Tuning a nanobody against a Moraxella Fic/DOC protein

The starting design is a nanobody that lies across the helices and strands of a Fic/DOC family protein from Moraxella catarrhalis. Every structure and outcome here comes from a prediction model, and none has been measured.

Target sequence: MADYSEVRKILATSAQSQDEAIEKDRLERTITSIRTQRLAQNPIVGKYDFEHLSKIHKYLFEGLYDHAGELRPETEYWRKQSSDNTMLTEFAKASDCITIIKETSNFIIDNNYLKDLDRENFLYEFAVSYAEFNYAHPFLEGNGRATRILSQQLAQEAGYAFDSQKIDKAE

Starting nanobody: QVQLQESGGGLVQPGGSLRLSCAASGFTFSTYRMRWYRQAPGEEREFVAFIYRFGSITNYADSVKGRFTISRDNGKNTLYLQMNSLKPEDTAVYFCVATDIFDRPSWGQGTQVTVSS

Backbone model:
Amino acid sequence: MADYSEVRKILATSAQSQDEAIEKDRLERTITSIRTQRLAQNPIVGKYDFEHLSKIHKYLFEGLYDHAGELRPETEYWRKQSSDNTMLTEFAKASDCITIIKETSNFIIDNNYLKDLDRENFLYEFAVSYAEFNYAHPFLEGNGRATRILSQQLAQEAGYAFDSQKIDKAE
Amino acid sequence: QVQLQESGGGLVQPGGSLRLSCAASGFTFSTYRMRWYRQAPGEEREFVAFIYRFGSITNYADSVKGRFTISRDNGKNTLYLQMNSLKPEDTAVYFCVATDIFDRPSWGQGTQVTVSS
């Protein structure tokens, strides 16, 4: 069973050498950083469903990934169990991604986009929603960046600040 | 503290049925993805079934598809596994597994299922 790092290594090996792979990665990060800043200033409007997340991913990675904005191909469940059974990492099947994201979107909409929650309840519901987008893992690559942008937009709409570094460290 | 208690295991003849239950407490059950795993003597733990937090999505190991049904009742904080058409190969300790939003599993103590002719 392949993990996240294995998938990223496979994508990177399309370069002809290690030096090319390093330069492509650095250029990609520079371009996506600029596009991320532009999205923060001018967000893509949507309902936090797959169409919305897909548009973010496409904007972020168009010209960088041939698959920008596209659902990843079907793979087996990705399950990794540590030898001491302390971790069980898994992503959804590609066929389930859209349903998971739709149900997360419906929850967000049904709860008035997490507005009018006190900070404690907001943080809880936000963390659950963030975790569901991560679990869905709908793209071949770039899921983390796209999820963080979508989630930052959700927090901003609800009137809260989002610190992606704190969320990433908690995972 | 996550607590998971499996029940419903036992001895059954081939072709028979059992229903396993897993009572959950100490956490918000409806936010957890749930799984059944099993372990036969001398083997590693093996995935059996998965159910998404709302019950809308289920997945099964190929060896149990069509015979086993996972379900959950979020109002009762209980996970179920209906096992039909049981085979001797299904003999194992069955574990309820809850995974939090940080991918950390909590395991039950297991319940023995024995299928013997």

Residues are numbered sequentially along each chain, without an antibody numbering scheme. The nanobody's CDR2 covers the target's helical residues D96, T99, I100 and E103, while CDR3 follows a stretch that includes target T86 to T89. From CDR1, R33 and R35 form salt bridges with target E132 and E90. Each mutant is made from the best design so far, the template, and compared with it.

By the model's reckoning, D103N in CDR3 binds about as well as the template. The aspartate shares a backbone hydrogen bond with target L88 and rests against target T89, whereas the asparagine only grazes them. Neither that contact nor the negative charge seems essential here, and the template stays.

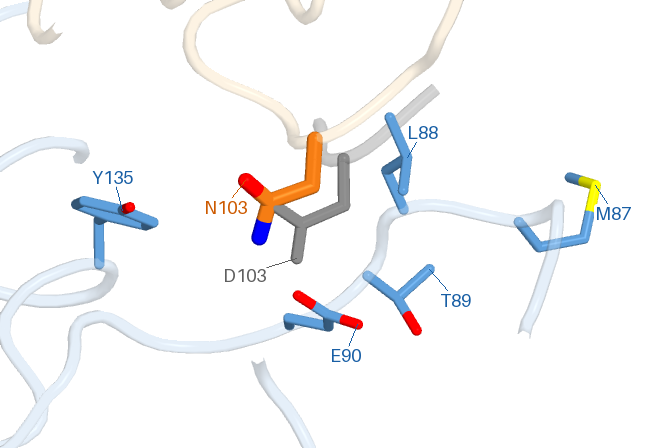
D103N near target L88, T89 and E90, with the old side chain in gray, the new one in orange and the target's residues in blue. Here and below, any dashes link polar atoms that lie close in one sampled model; the text goes by what most predictions agree on, which may be fewer bonds.

With R33Y, the nanobody is predicted to grip the target far worse, and the model cannot place it reliably. In the template, this CDR1 arginine pairs with target E132 and leans on target Y135. Tyrosine has no positive charge to offer the glutamate, a plausible reason for the drop.

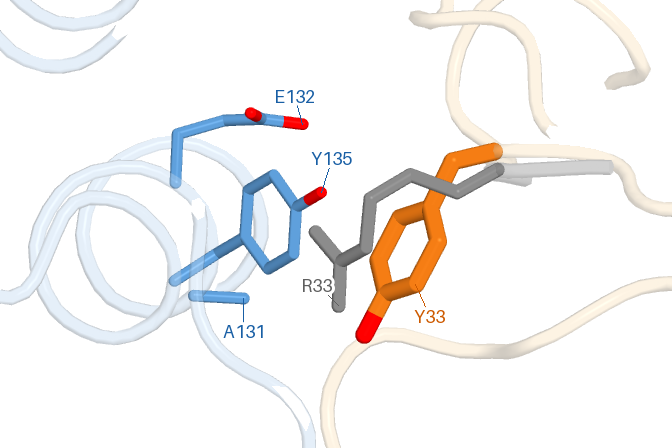
R33Y with target A131, E132 and Y135.

F54P in CDR2 renders the nanobody less potent in the prediction, again without a trustworthy pose. The phenylalanine lies against target E103. Proline removes that broad ring and restricts the backbone, and either effect could be responsible.

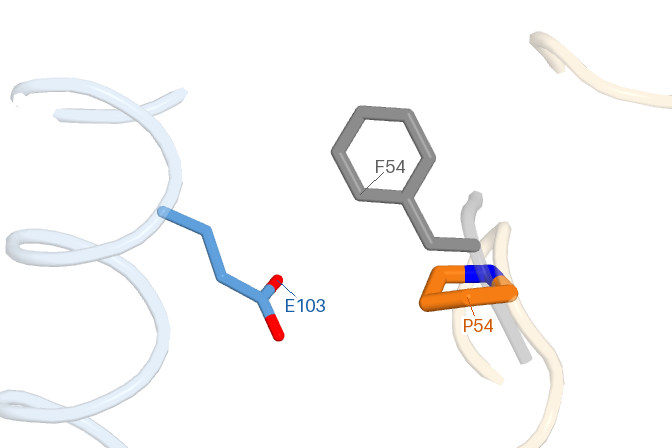
F54P with target E103.

F50M presumably makes the nanobody superior to the template, going by the computed result. This CDR2 phenylalanine presses on target Y135, while methionine only brushes Y135 and E90. The gains come elsewhere: nanobody T31 reaches target V128, R53 meets target E132, and D103 hydrogen-bonds to target T89. A slimmer, flexible side chain may let the surrounding loops settle. F50M joins the template.

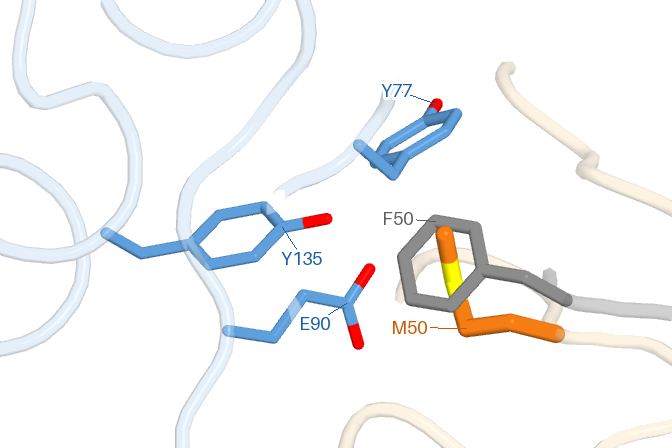
F50M with target Y77, E90 and Y135.

For R104N in CDR3, the predicted verdict is an impaired binder. The arginine only skims target T86 and M87, and the asparagine makes no lasting contact. Nanobody D103 also loses target T89, and W107 loses a hydrogen bond to the backbone of target N85. In this setting, the arginine may help position its neighbours, and it stays.

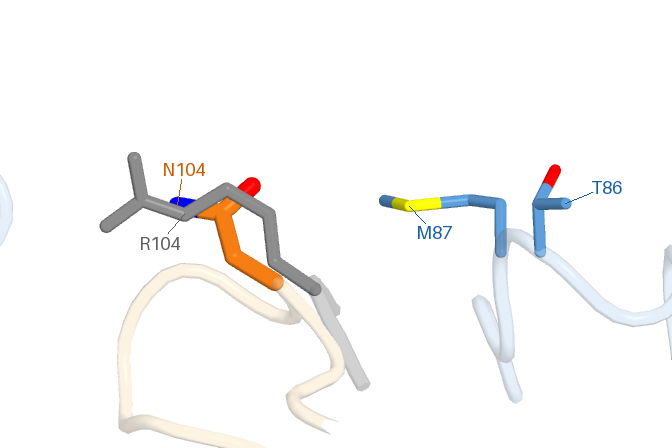
R104N with target T86 and M87.

The model rates F102Y level with the template. Either ring sits in CDR3 with only a glancing touch on target M87, so the added hydroxyl apparently finds little to do. The edit is left behind.

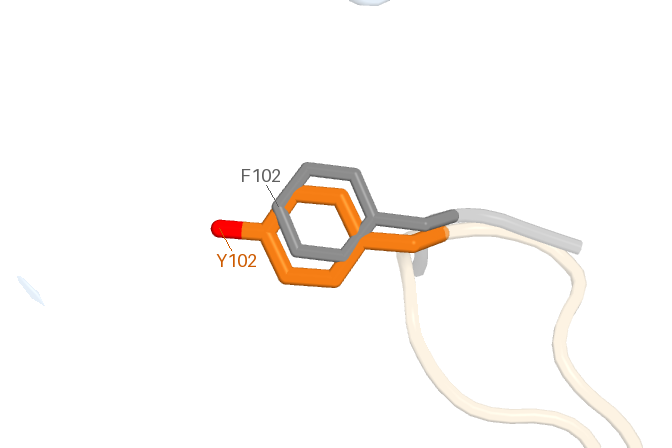
F102Y, with no target residue near enough to be drawn.

With P105L, the nanobody is expected to grip the target better. This CDR3 proline already touches target T86, M87 and L88. Leucine keeps all three, reaches target Q81 and forms a backbone hydrogen bond with T86. Unlike proline, it has a backbone NH to donate, which probably contributes alongside its longer reach. Framework Y37 also gains a hydrogen bond to target Q81, and P105L is carried forward.

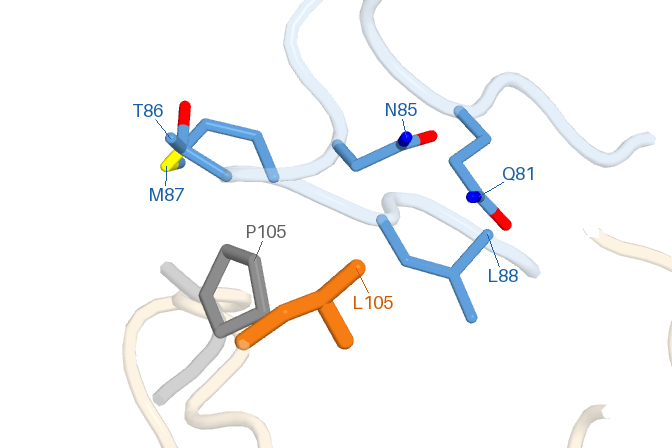
P105L with target Q81, N85, T86, M87 and L88.

R53I/I57T/D103Q/L105I leaves the nanobody far less potent in the prediction. In CDR2, I53 meets target E132, and T57 trades contact with target D96, T99 and I100 for a hydrogen bond to E103. In CDR3, Q103 gives up target T89 for the backbone of E90, while I105 keeps leucine's contacts. Uncovering the helix at position 57 is a likely cost, but no edit can be singled out.

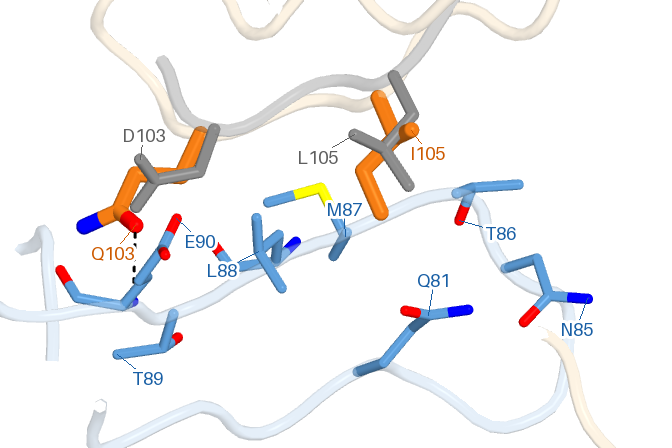
L105I and D103Q along target Q81 and N85 through E90.

In terms of predicted binding, I57F is inferior to the template. The isoleucine covers target D96, T99 and I100, but the phenylalanine misses T99, and nanobody D103 lets go of target T89. The larger ring may fit awkwardly with the CDR2 loop as it stands, so isoleucine stays.

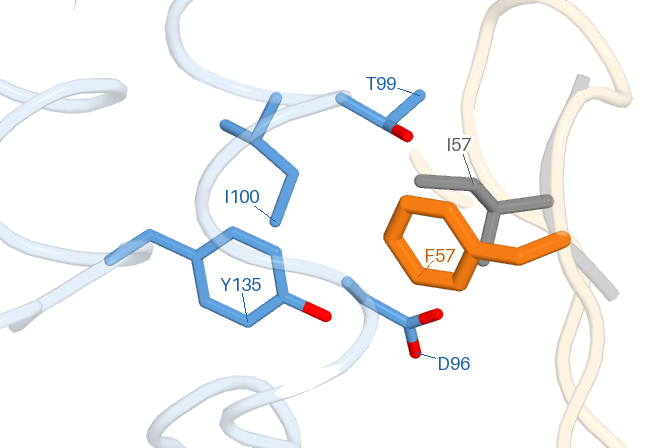
I57F with target D96, T99, I100 and Y135.

The computed verdict on R33L/N59Q/T99F/I101Y is a weaker binder. L33 still touches target Y135 but cannot form the salt bridge with E132, and nanobody Y52 loses E132 as well. Q59 in CDR2 moves its hydrogen bond from target K93 to D96. In CDR3, F99 gains target L88 and Y135, while Y101 leaves target A127 and V128 for E132 and Y135. The added aromatic contacts may not repay the lost polar ones, though the four edits cannot be separated.

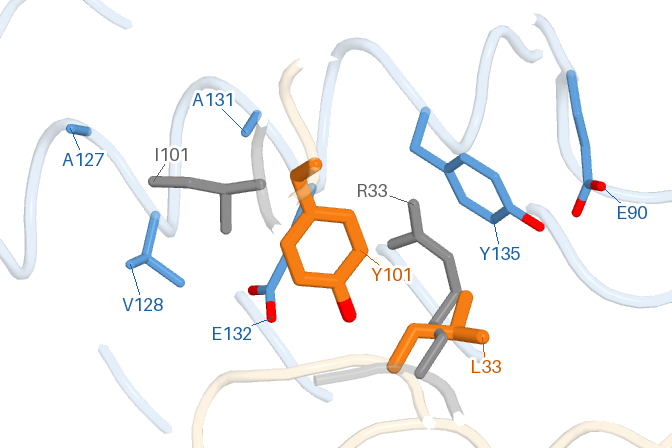
I101Y and R33L with target E90, A127, V128, A131, E132 and Y135.

By the model's reckoning, L105F binds more weakly than the template. Phenylalanine keeps the backbone bond to target T86 but exchanges M87 for N85. Hydrogen bonds from nanobody N59 to target K93 and from D103 to target T89 disappear. Leucine's shape seems to suit this site better than a rigid ring does.

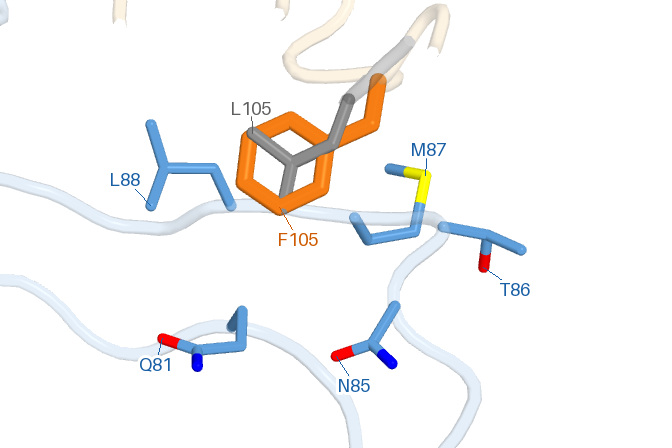
L105F with target Q81, N85, T86, M87 and L88.

With R33V/Y52R/I57S/T99N, the predicted grip is far worse, and no dependable pose emerges. The edits remove R33's salt bridge with target E132, Y52's ring against target I100, E132 and Y135, and I57's cover of the helix. The nanobody's T99 had only grazed target L88. Losing several anchors together could explain the result.

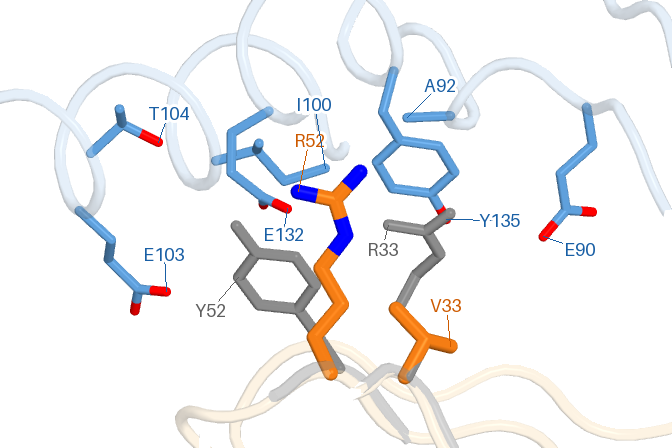
Y52R and R33V laid onto the earlier design's pose, near target E90, I100, E103, E132 and Y135.

R35G/Y52F/R53H/I57N makes the nanobody far less potent by prediction, with its placement again uncertain. Glycine cannot replace R35's contact with target L88 or its salt bridge to E90. Phenylalanine lacks Y52's hydroxyl for bonding to target E132, and asparagine puts a polar group where I57 met target I100. R53 had little contact to lose. How these edits share the cost is unknown.

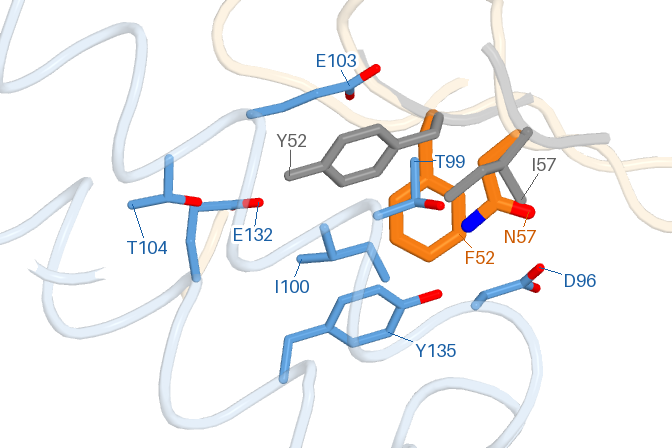
Y52F and I57N laid onto the earlier design's pose, near target D96, T99, I100, E132 and Y135.

R35H/G55P/I57F/R104N is predicted to be superior to the template. H35 keeps target L88 and replaces the salt bridge to E90 with a hydrogen bond. Nanobody R33 switches from target E132 to E90 and bonds to the backbone of L88. In CDR2, P55 meets target I100 and E103 where glycine had no steady contact, and F57 covers target D96, T99 and I100. N104 has only a light touch on target T86 and M87.

I57F and R104N each lowered predicted binding when tried alone, so their value may depend on context, or the other edits may outweigh them. Proline could be shaping the loop to accommodate the ring, but no mutant isolates that. All four enter the template.

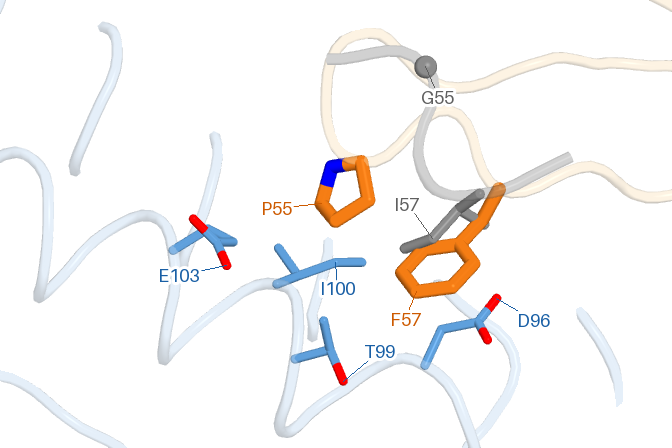
I57F and G55P with target D96, T99, I100 and E103.

For P55D/F57Y/N104M/L105Y, the model's verdict is a greatly impaired binder. D55 loses proline's contacts and brings a negative charge near an acidic part of the target. Yet Y57 adds hydrogen bonds to target T99 and E103, M104 settles against target T86 and M87, and Y105 bonds to target Q81 and N85. Meanwhile, Y105 no longer makes leucine's backbone bond to T86, and framework Y37 loses target R79 and Q81. The new bonds apparently fail to cover these losses, with no single edit clearly to blame.

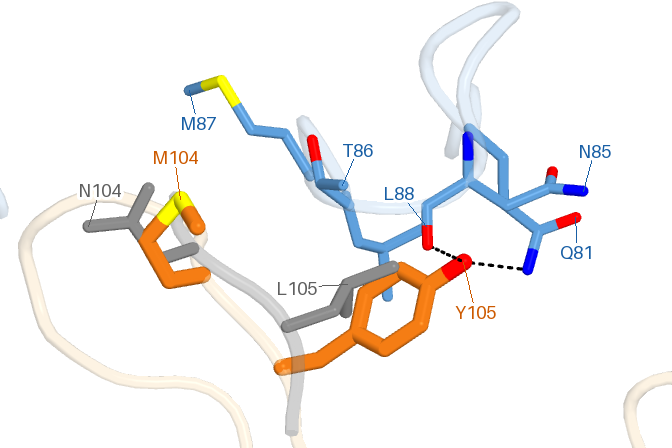
L105Y and N104M with target Q81, N85, T86, M87 and L88.

The model makes F57L a weaker binder than the template. Leucine holds target T99 and I100 but loses D96, and nanobody P55 slips off target I100. With proline at 55, the broader ring seems to cover this helix better, so phenylalanine stays.

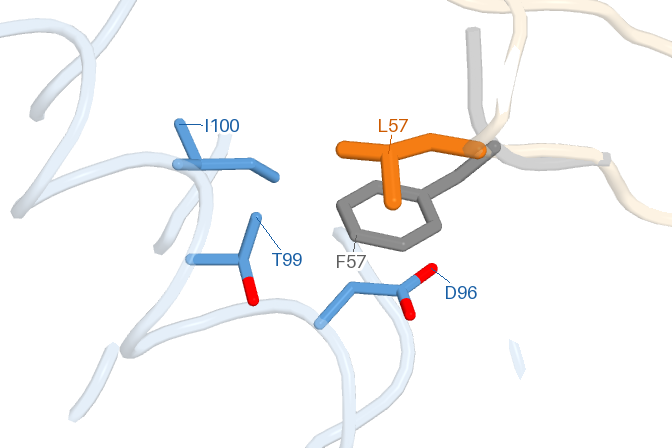
F57L with target D96, T99 and I100.

The best design overall carries R35H/F50M/G55P/I57F/R104N/P105L. It has a confidently modelled interface and is predicted to bind far better than the start.

Final nanobody: QVQLQESGGGLVQPGGSLRLSCAASGFTFSTYRMHWYRQAPGEEREFVAMIYRFPSFTNYADSVKGRFTISRDNGKNTLYLQMNSLKPEDTAVYFCVATDIFDNLSWGQGTQVTVSS

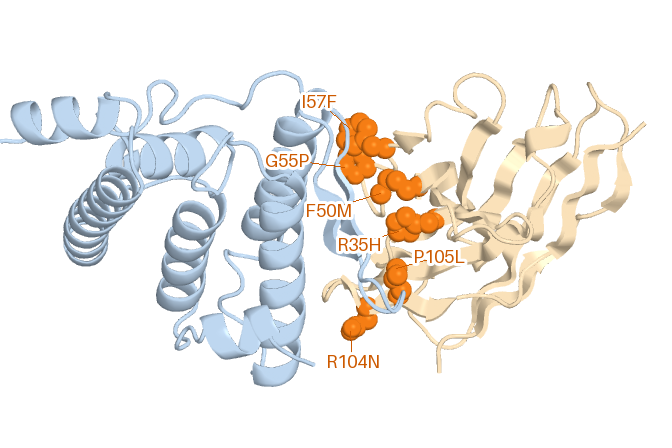
The final complex, with the target in pale blue, the nanobody in pale orange and the side chains that differ from the start as orange spheres.

On the target's helical patch from D96 to E103, the predictions favor nonpolar cover from nanobody F54, P55 and F57, with the ring at 57 succeeding only in combination. Beside it, Y52 supplies a ring for target I100 and Y135 and a hydrogen bond to E132, while I101 covers target A127, V128 and A131. The target's glutamates favor positive or hydrogen-bonding partners: R33 and H35 at E90, and R53 at E132. Along target T86 to L88, the preferred design makes backbone hydrogen bonds from positions 103 and 105, with leucine at 105 preferred to proline or phenylalanine. At position 50, flexible methionine does better than phenylalanine.

The predictions argue against replacing R33, putting proline at 54 or placing an aromatic ring at 105. They also disfavor changing Y52 or putting small polar residues at 57, although those edits only appear in groups. Positions 102 and 103 tolerate the conservative swaps tried, and extra hydrogen bonds seem to offer little when they come at the expense of the existing fit.